# Side-chain requirements of a minibinder for 7,8-dihydroneopterin aldolase

The chosen site on 7,8-dihydroneopterin aldolase from Opitutae posed a problem of mixed chemistry. Leucine, phenylalanine and proline side chains lay among charged and polar groups, spread over a helix, strands and loops. A binder had to cover the nonpolar patches while leaving their polar neighbours either hydrogen bonded or open to water.

Target sequence: MKKTRIKLKDLAFFARHGLTEEEAKLGQRFKIDVIVELNDQAAYETDDADNTVNYVEIYALVQSIFETKRFNLIEACANAIASSLLEDFPAIESATVTVKKPSVPVNCICDYFAAEVTICR

Starting minibinder, 68 residues: QSPEEKLDEILEFAKENGFITEEQVEIFKELYDSYSSPRYYLSPEERYRVVKRFLIGNYMGDHYYEYQ

This is the structural model for those sequences.
Amino acid sequence: MKKTRIKLKDLAFFARHGLTEEEAKLGQRFKIDVIVELNDQAAYETDDADNTVNYVEIYALVQSIFETKRFNLIEACANAIASSLLEDFPAIESATVTVKKPSVPVNCICDYFAAEVTICR
Amino acid sequence: QSPEEKLDEILEFAKENGFITEEQVEIFKELYDSYSSPRYYLSPEERYRVVKRFLIGNYMGDHYYEYQ
Repeated sequence: MKKTRIKLKDLAFFARHGLTEEEAKLGQRFKIDVIVELNDQAAYETDDADNTVNYVEIYALVQSIFETKRFNLIEACANAIASSLLEDFPAIESATVTVKKPSVPVNCICDYFAAEVTICR
Repeated sequence: QSPEEKLDEILEFAKENGFITEEQVEIFKELYDSYSSPRYYLSPEERYRVVKRFLIGNYMGDHYYEYQ
């Protein structure tokens, strides 16, 4: 049995998510990873199957939630995106969403701080 | 050159070149001052470095290094 993953890596946004007042006032860059697993084998045989998921539509959903809602906690943002992916795309068996802050306002030198949520059907 | 003077210089540079607004300059100064609280207690130099990294990483990117 074959299993298909669709991956979107480092989707870039600028937004005012975060717990601190300064983050809310200034905003910062975010990077989002999305991995979805499909449970439908028919997509392998038809190339155009209704049972697959268009990754442009996944991006549009992520963009809509990330840019129209405001979150204090990035794990809440990740949860909202993952939940909506499962709700809107019946072919998705699981969704893993990672929300990254590459340039946080803390005394730390690192690639990013992040939260990751996995939701399975 | 003191950390406060360095901060003023980089914020003025960012404003003059259109990376941030005058209102945002003041918010960055508030961010700098927030690190003096007992919970964080960063030295003035540490505060400057944190704010500089945040400004460059989120607003200026490669453009800052083009002017160095």

Nothing was measured at the bench; all structures and effects on binding were computed predictions. Each design was made from the parent sequence, meaning the best found up to that point, and was compared with it. All mutations were in the binder.

## Helix 3 and the target's strands and loops

The L42V/N58H design ranked lower than the starting sequence. In the parent, Asn58 on binder helix 3 lay against target Gln28 and hydrogen bonded to the backbone of Arg29 and Ser103, while Leu42 in a binder loop touched target Asn107. The mutant could not be placed reliably on the target, so its contacts were unknown. A histidine ring may have been unable to reproduce the bonding geometry of the small amide, although the two mutations were not separated.

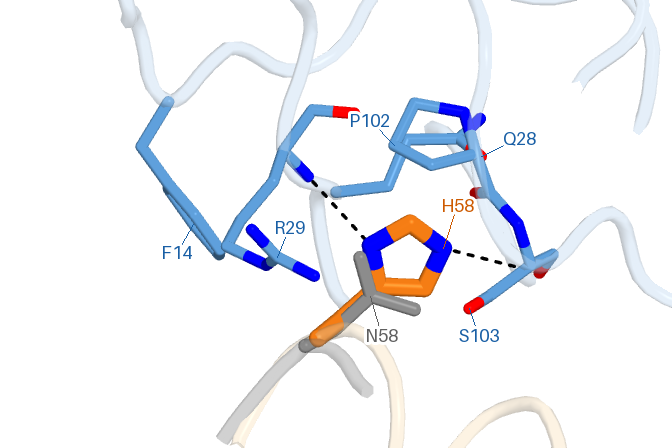
Binder mutation N58H near target Gln28, Arg29 and Ser103, with the old side chain in gray, the new one in orange and target residues in blue. Dashes in these pictures mark polar contacts in a single prediction; the description keeps to bonds found in a majority of the models.

R53I/Y59E was also predicted to bind worse. On helix 3, binder Arg53 had rested against target Ile109, and binder Tyr59 had covered target Phe14 while hydrogen bonding to the backbone of Leu26. Again no dependable bound arrangement emerged. Putting a carboxylate where a ring had met a nonpolar surface was a plausible cost, but losing the long arginine could also have contributed.

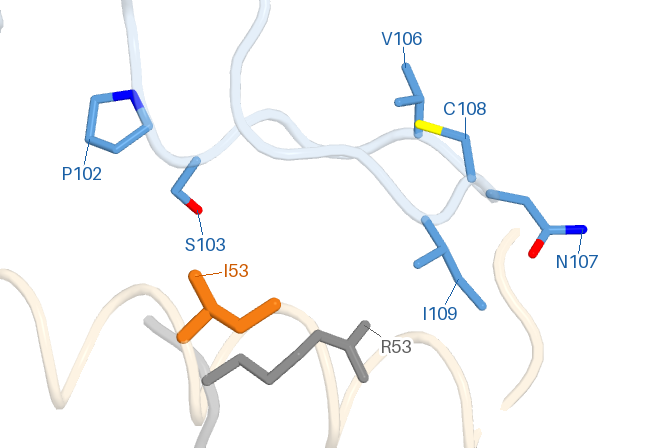
Binder mutation R53I, shown with target Val106, Asn107, Cys108 and Ile109.

Y59F ranked higher and became the parent sequence. Removing the hydroxyl gave up the hydrogen bond to the backbone of target Leu26, but binder Phe59 kept the contact with target Phe14 and now packed against Leu26 as well. This single mutation suggested that nonpolar contact from the ring was worth more here than the polar bond.

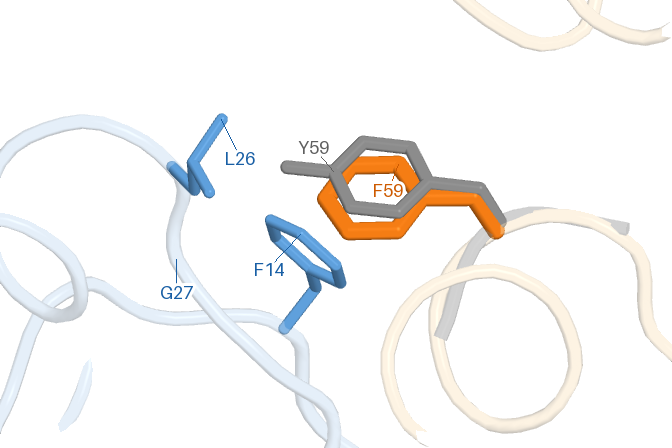
Binder mutation Y59F beside target Phe14, Leu26 and Gly27.

V50A/G57A scored below the new parent. Binder Val50 on helix 3 had sat against Pro105, Val106 and Asn107 in a target loop, whereas alanine only grazed the last two. Binder Ala57 kept the backbone hydrogen bond that glycine made to target Arg29 and added nothing. The thinner packing at position 50 was the more visible loss, though not a proven cause.

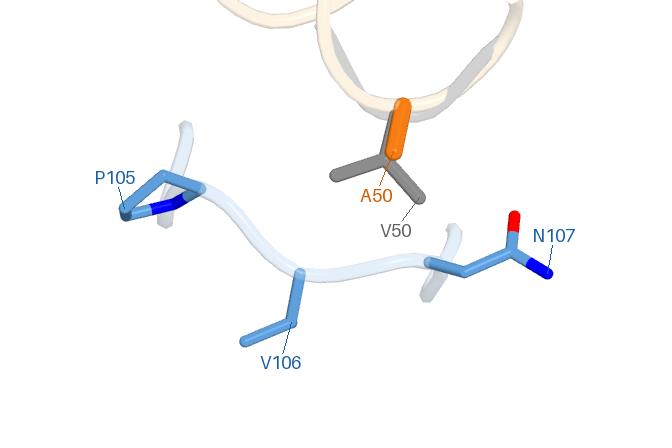
Binder mutation V50A and target loop residues Pro105, Val106 and Asn107.

The pair L42N/G57M was predicted to weaken binding. Binder Asn42 lost the leucine's contact with target Asn107, while binder Met57 kept the backbone bond to target Arg29 and reached Pro102 and Ser103. Elsewhere, binder Tyr35 gained packing on target Pro105, and binder Asn58 exchanged its bond to the backbone of target Ser103 for one to the side chain. The added contacts did not explain the decline, which could have come from either mutation.

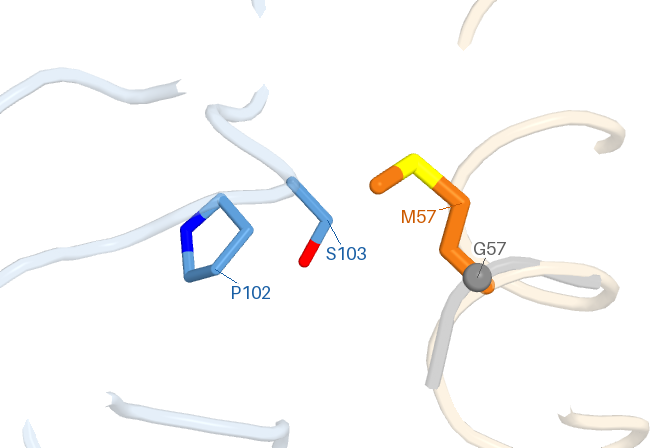
Binder mutation G57M next to target Pro102 and Ser103.

Q1M/G57Y was predicted to bind far better, and both mutations were carried forward. Binder Tyr57 retained the backbone bond to target Arg29 and laid its side chain against Arg29 and Pro102. Aromatic rings suit such partners, offering a flat face to both arginine and the proline ring. Binder residue 1 made no lasting contact in either form, so Tyr57 was the likelier source of the gain, though it was not introduced alone.

The interface also shifted elsewhere. On binder helix 2, Ile27 and Glu30 came against target Glu22, and binder Ser34 hydrogen bonded to it. The binder lost the salt bridge from its Glu30 to target Lys25, the bond from its Tyr35 to the backbone of target Pro105, and the packing of its Leu42 on target Asn107.

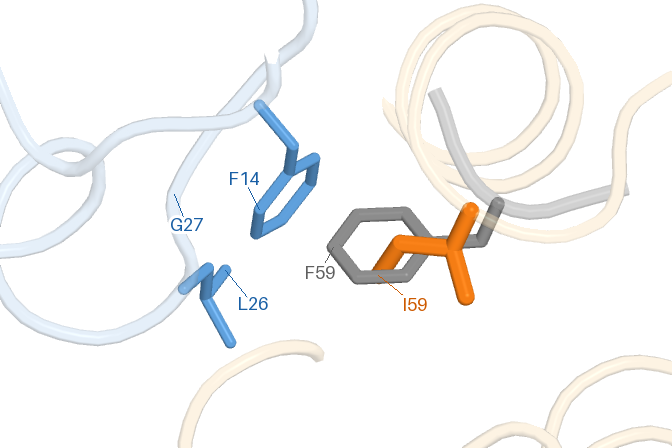
Binder mutation F59I with target Phe14, Leu26 and Gly27.

Immediately before that design, Y35V/F59I had been made from the Y59F parent and had ranked worse than it. It removed binder Tyr35, then bonded to the backbone of target Pro105, and binder Phe59, which covered target Phe14 and Leu26. No trustworthy complex was obtained. The shorter, branched side chains may have lacked the reach of the rings, and neither was carried into the Q1M/G57Y design.

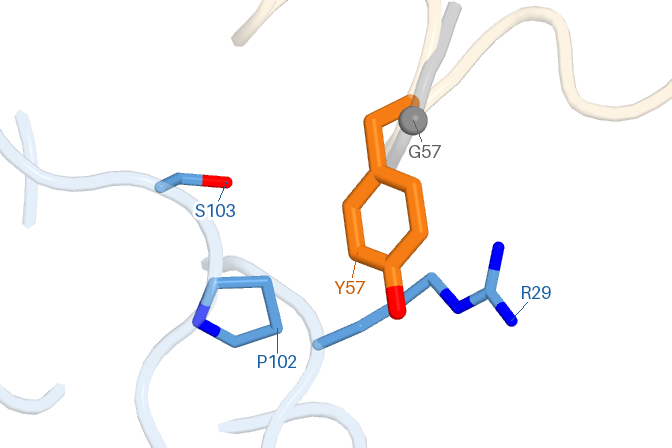
Binder mutation G57Y among target Arg29, Pro102 and Ser103.

## Helices 2 and 3 around the target helix and proline loop

F28M ranked about level with the Tyr57-containing parent and was not kept. Both phenylalanine and methionine at this helix 2 position lay against target Leu26. That contact appeared to need nonpolar bulk but no aromatic ring.

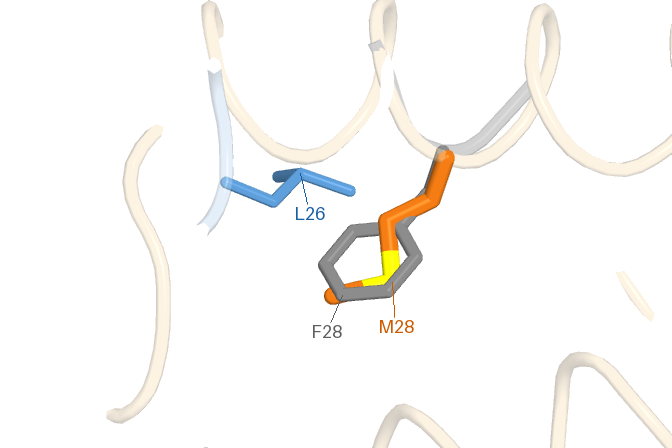
Binder mutation F28M beside target Leu26.

L31F/L42R scored far below the parent. Binder Phe31 kept the leucine's contact with target Glu22 and extended to Pro105, while Arg42, like the leucine before it, only brushed the target loop. Binder Ile27 and Glu30 lost their packing on target Glu22, Glu30 regained its salt bridge to target Lys25, and binder Tyr57 touched target Ser103. The larger ring may have displaced helix 2, but the contacts did not clearly account for so large a drop.

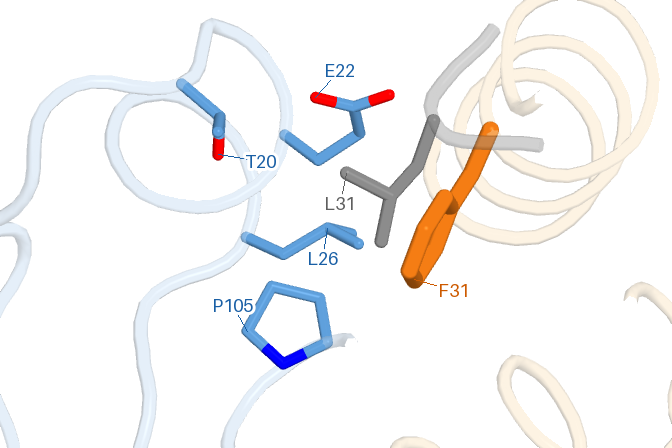
Binder mutation L31F with target Thr20, Glu22, Leu26 and Pro105.

F28L/Y57E was predicted to weaken binding greatly. Binder Leu28 still met target Leu26. Binder Glu57, however, lost both the backbone bond to target Arg29 and the packing on Arg29 and Pro102, instead touching and hydrogen bonding to Ser103. Binder Glu30 and Ser34 lost their packing and hydrogen bond, respectively, with target Glu22, and several contacts with the target loop rearranged. Removal of the ring at position 57 was the more likely cause.

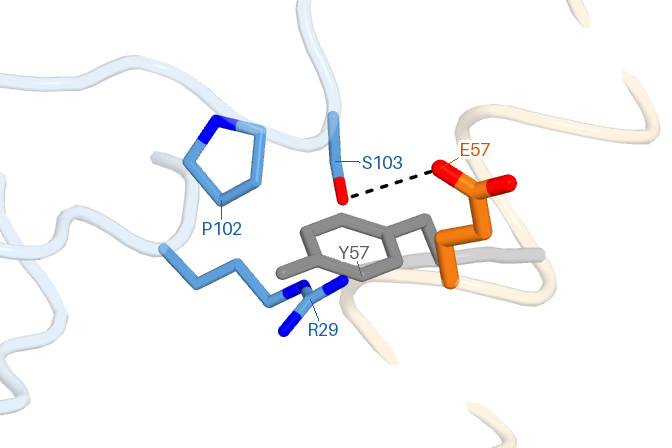
Binder mutation Y57E near target Arg29, Pro102 and Ser103.

Y57W alone ranked far lower. Tryptophan preserved the backbone bond to target Arg29 and the contact with Pro102, but no longer packed against the arginine. Aromatic character was therefore not enough. The larger indole probably could not lie against both partners as tyrosine had.

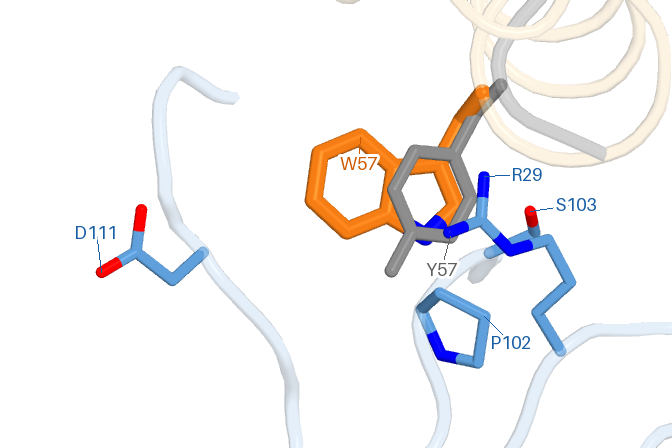
Binder mutation Y57W, shown with target Arg29, Pro102, Ser103 and Asp111.

The I27V/Y40R design was predicted to bind far worse. Binder Val27 reached the same target residues as isoleucine, namely Glu22, Lys25 and Leu26. In the binder loop, Tyr40 had covered target Pro105, which arginine scarcely reached. Binder Tyr35 traded packing on that proline for a bond to its backbone, and binder Leu31 moved against it. Binder Glu30 switched from target Glu22 to Lys25, and binder Ser34 lost its bond to Glu22. Either a lost ring-on-proline contact or a looser seat for helix 2 could have been responsible.

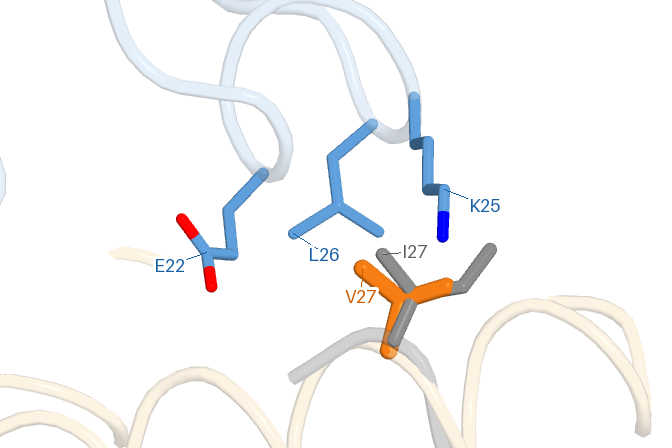
Binder mutation I27V facing target Glu22, Lys25 and Leu26.

E30L/F54A ranked far worse than the parent. Binder Phe54 on helix 3 had spanned target Glu23, Leu26, Gln28 and Ser103, linking the helix, strand and loop of the site, whereas alanine kept only marginal contact with Ser103. Binder Leu30 still lay against target Glu22, now without a like charge, and binder Glu46 replaced Arg53 as a hydrogen bond partner of target Asn107. The space left by the ring probably outweighed any electrostatic relief.

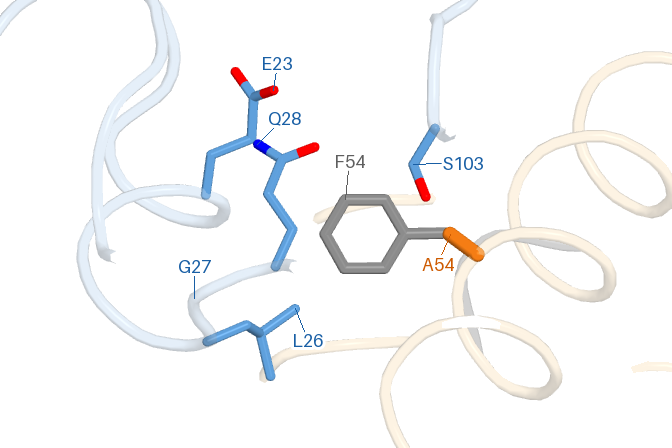
Binder mutation F54A amid target Glu23, Leu26, Gln28 and Ser103.

E30S/S34T was predicted to strengthen binding and became the parent sequence. Binder Glu30 had held a negative charge close to target Glu22. Serine removed that charge, kept the contact and formed a hydrogen bond to the glutamate, while binder Thr34 preserved the bond made by Ser34. Exchanging a likely repulsion for a hydroxyl donor offered the simplest explanation, although threonine may have contributed.

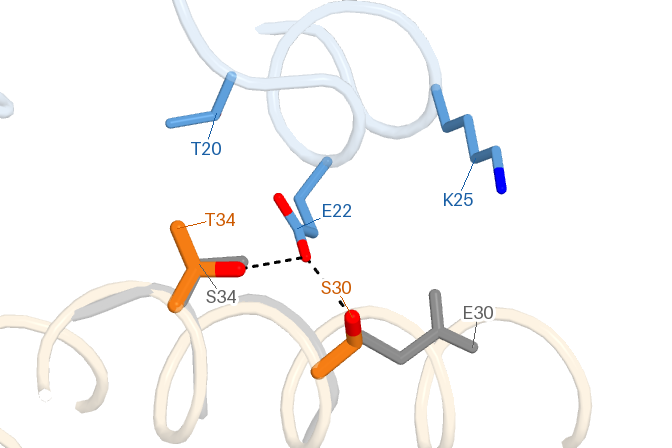
Binder mutations E30S/S34T with target Thr20, Glu22 and Lys25.

## The contact face of helix 3 and its neighbours

F54W scored far below this parent. Tryptophan kept contact with target Glu23, Gln28 and Ser103 and added a hydrogen bond to the backbone of Gly27, but lost the packing on Leu26. Alanine had lost that contact too, suggesting that a phenyl ring fitted the space closely and that an extra polar bond could not make up for a poorer fit.

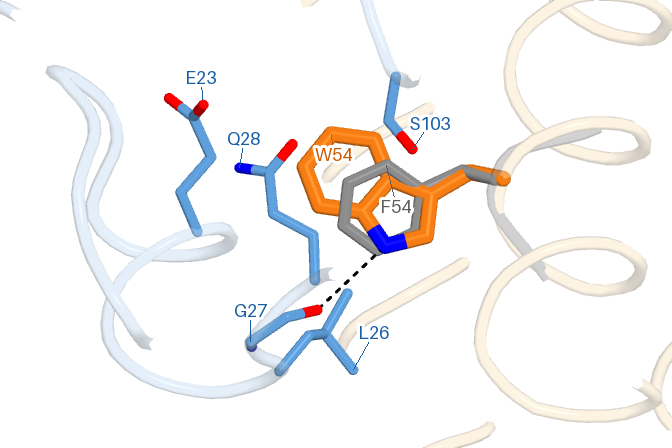
Binder mutation F54W among target Glu23, Leu26, Gly27, Gln28 and Ser103.

Q24S/Y57F left the ranking essentially unchanged, and the parent was retained. Binder Phe57 reproduced the tyrosine's backbone bond to target Arg29 and its packing on Arg29 and Pro102. Binder Ser24 largely withdrew from target Leu26, which glutamine had touched. Unless the two effects cancelled, neither the tyrosine hydroxyl nor the glutamine contact mattered much.

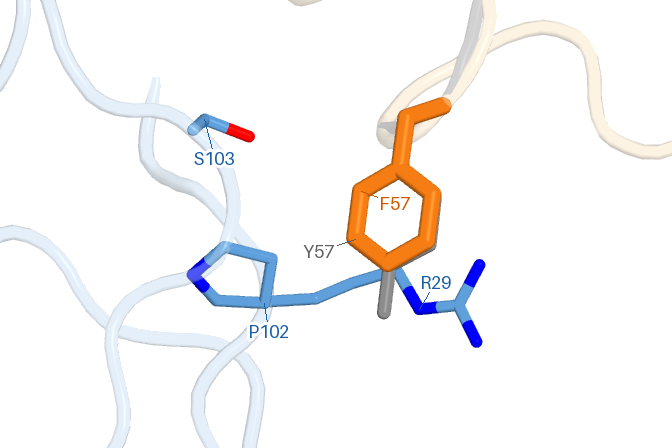
Binder mutation Y57F beside target Arg29, Pro102 and Ser103.

Y35R/V50Y ranked far lower. Binder Arg35 lost the tyrosine's packing on target Pro105 and found no stable partner. Binder Tyr50 kept the valine's contacts with target Pro105 and Asn107, added Val106, and bonded to the backbone of Val106 and Asn107. Binder Tyr32 and Arg53 also gained contacts on this loop, but binder Thr34, Glu46 and Phe54 lost theirs with target Glu22, Asn107 and Glu23, respectively. The binder may have tilted toward the loop at the expense of the target helix.

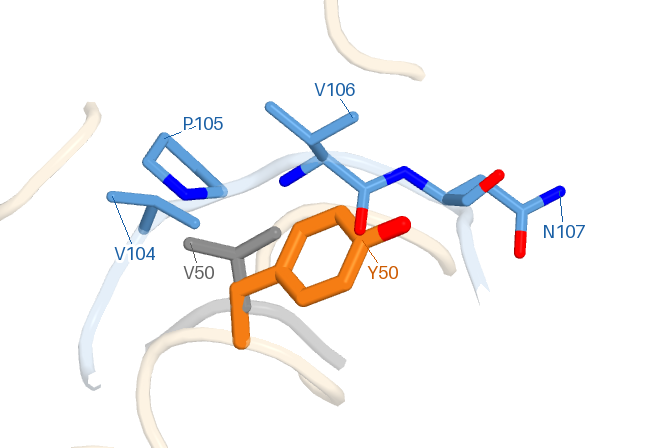
Binder mutation V50Y along target Val104, Pro105, Val106 and Asn107.

V50M was predicted to bind about as well as the parent and was not adopted. Methionine added target Val106 to the contacts with Pro105 and Asn107. Binder Leu42 reached target Pro105, and binder Arg53 bonded to the backbone of target Val104. The position seemed to accommodate a flexible nonpolar chain without benefiting from the extra contact.

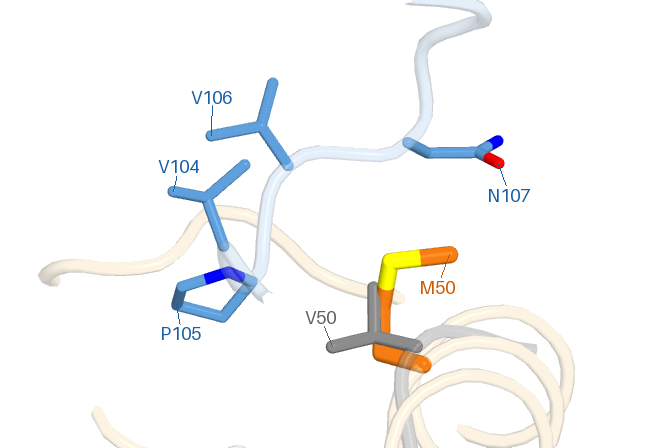
Binder mutation V50M with target Val104, Pro105, Val106 and Asn107.

N58I/F59V was predicted to bind far worse. Isoleucine could not make the hydrogen bonds of binder Asn58 to target Ser103 and the Arg29 backbone, and it only skimmed Leu26, Gly27 and Gln28. Binder Val59 fell short of target Phe14 and Leu26, and neighbouring binder Tyr57 lost its backbone bond to target Arg29. Polar and nonpolar contacts disappeared together, so their shares of the loss could not be separated.

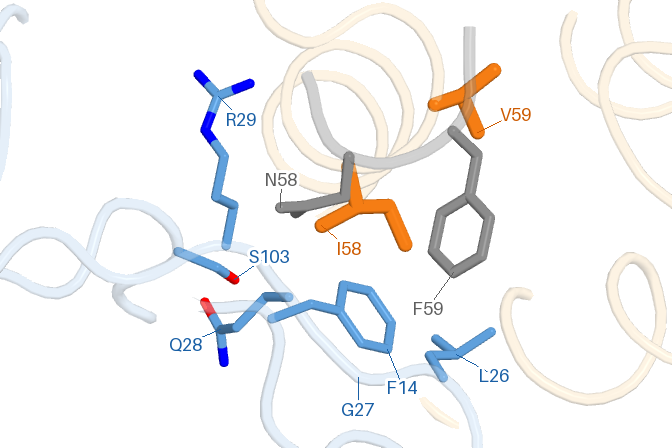
Binder mutations N58I/F59V near target Phe14, Leu26, Gln28, Arg29 and Ser103.

## The whole interface

The best design overall was the one produced by E30S/S34T, carrying Q1M/E30S/S34T/G57Y/Y59F in total. It ranked far higher than the starting sequence, and its interface was predicted with confidence.

Final sequence: MSPEEKLDEILEFAKENGFITEEQVEIFKSLYDTYSSPRYYLSPEERYRVVKRFLIYNFMGDHYYEYQ

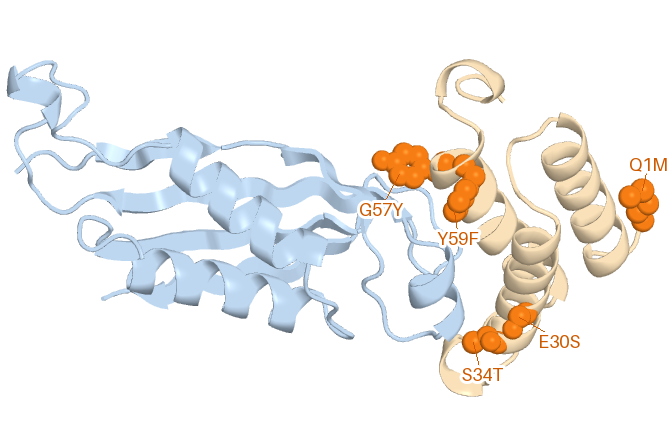
The final complex, with the target in pale blue, the binder in pale orange and side chains that differ from the start as orange spheres.

The predictions favored an interface carried by aromatic residues on binder helix 3: phenylalanine at 54 against target Leu26 and its neighbours, tyrosine or phenylalanine at 57 against target Arg29 and Pro102, and phenylalanine at 59 against target Phe14 and Leu26. Among these, binder Asn58 supplied hydrogen bonds, and both designs that replaced it ranked lower, each alongside another mutation. On binder helix 2, small hydroxyl side chains at 30 and 34 were favored opposite target Glu22. Binder position 28 accepted phenylalanine or methionine, and position 50 accepted valine or methionine.

The clearest thing to avoid was tryptophan at binder position 54 or 57. With less certainty, because the mutations came in pairs, the predictions also disfavored acidic residues at 30, 57 and 59, small or branched replacements for the helix 3 rings, and loss of the binder tyrosines at 35 and 40 beside target Pro105. Overall, they favored side chains sized to keep the target's helix, strands and loop engaged together over those that simply added contacts.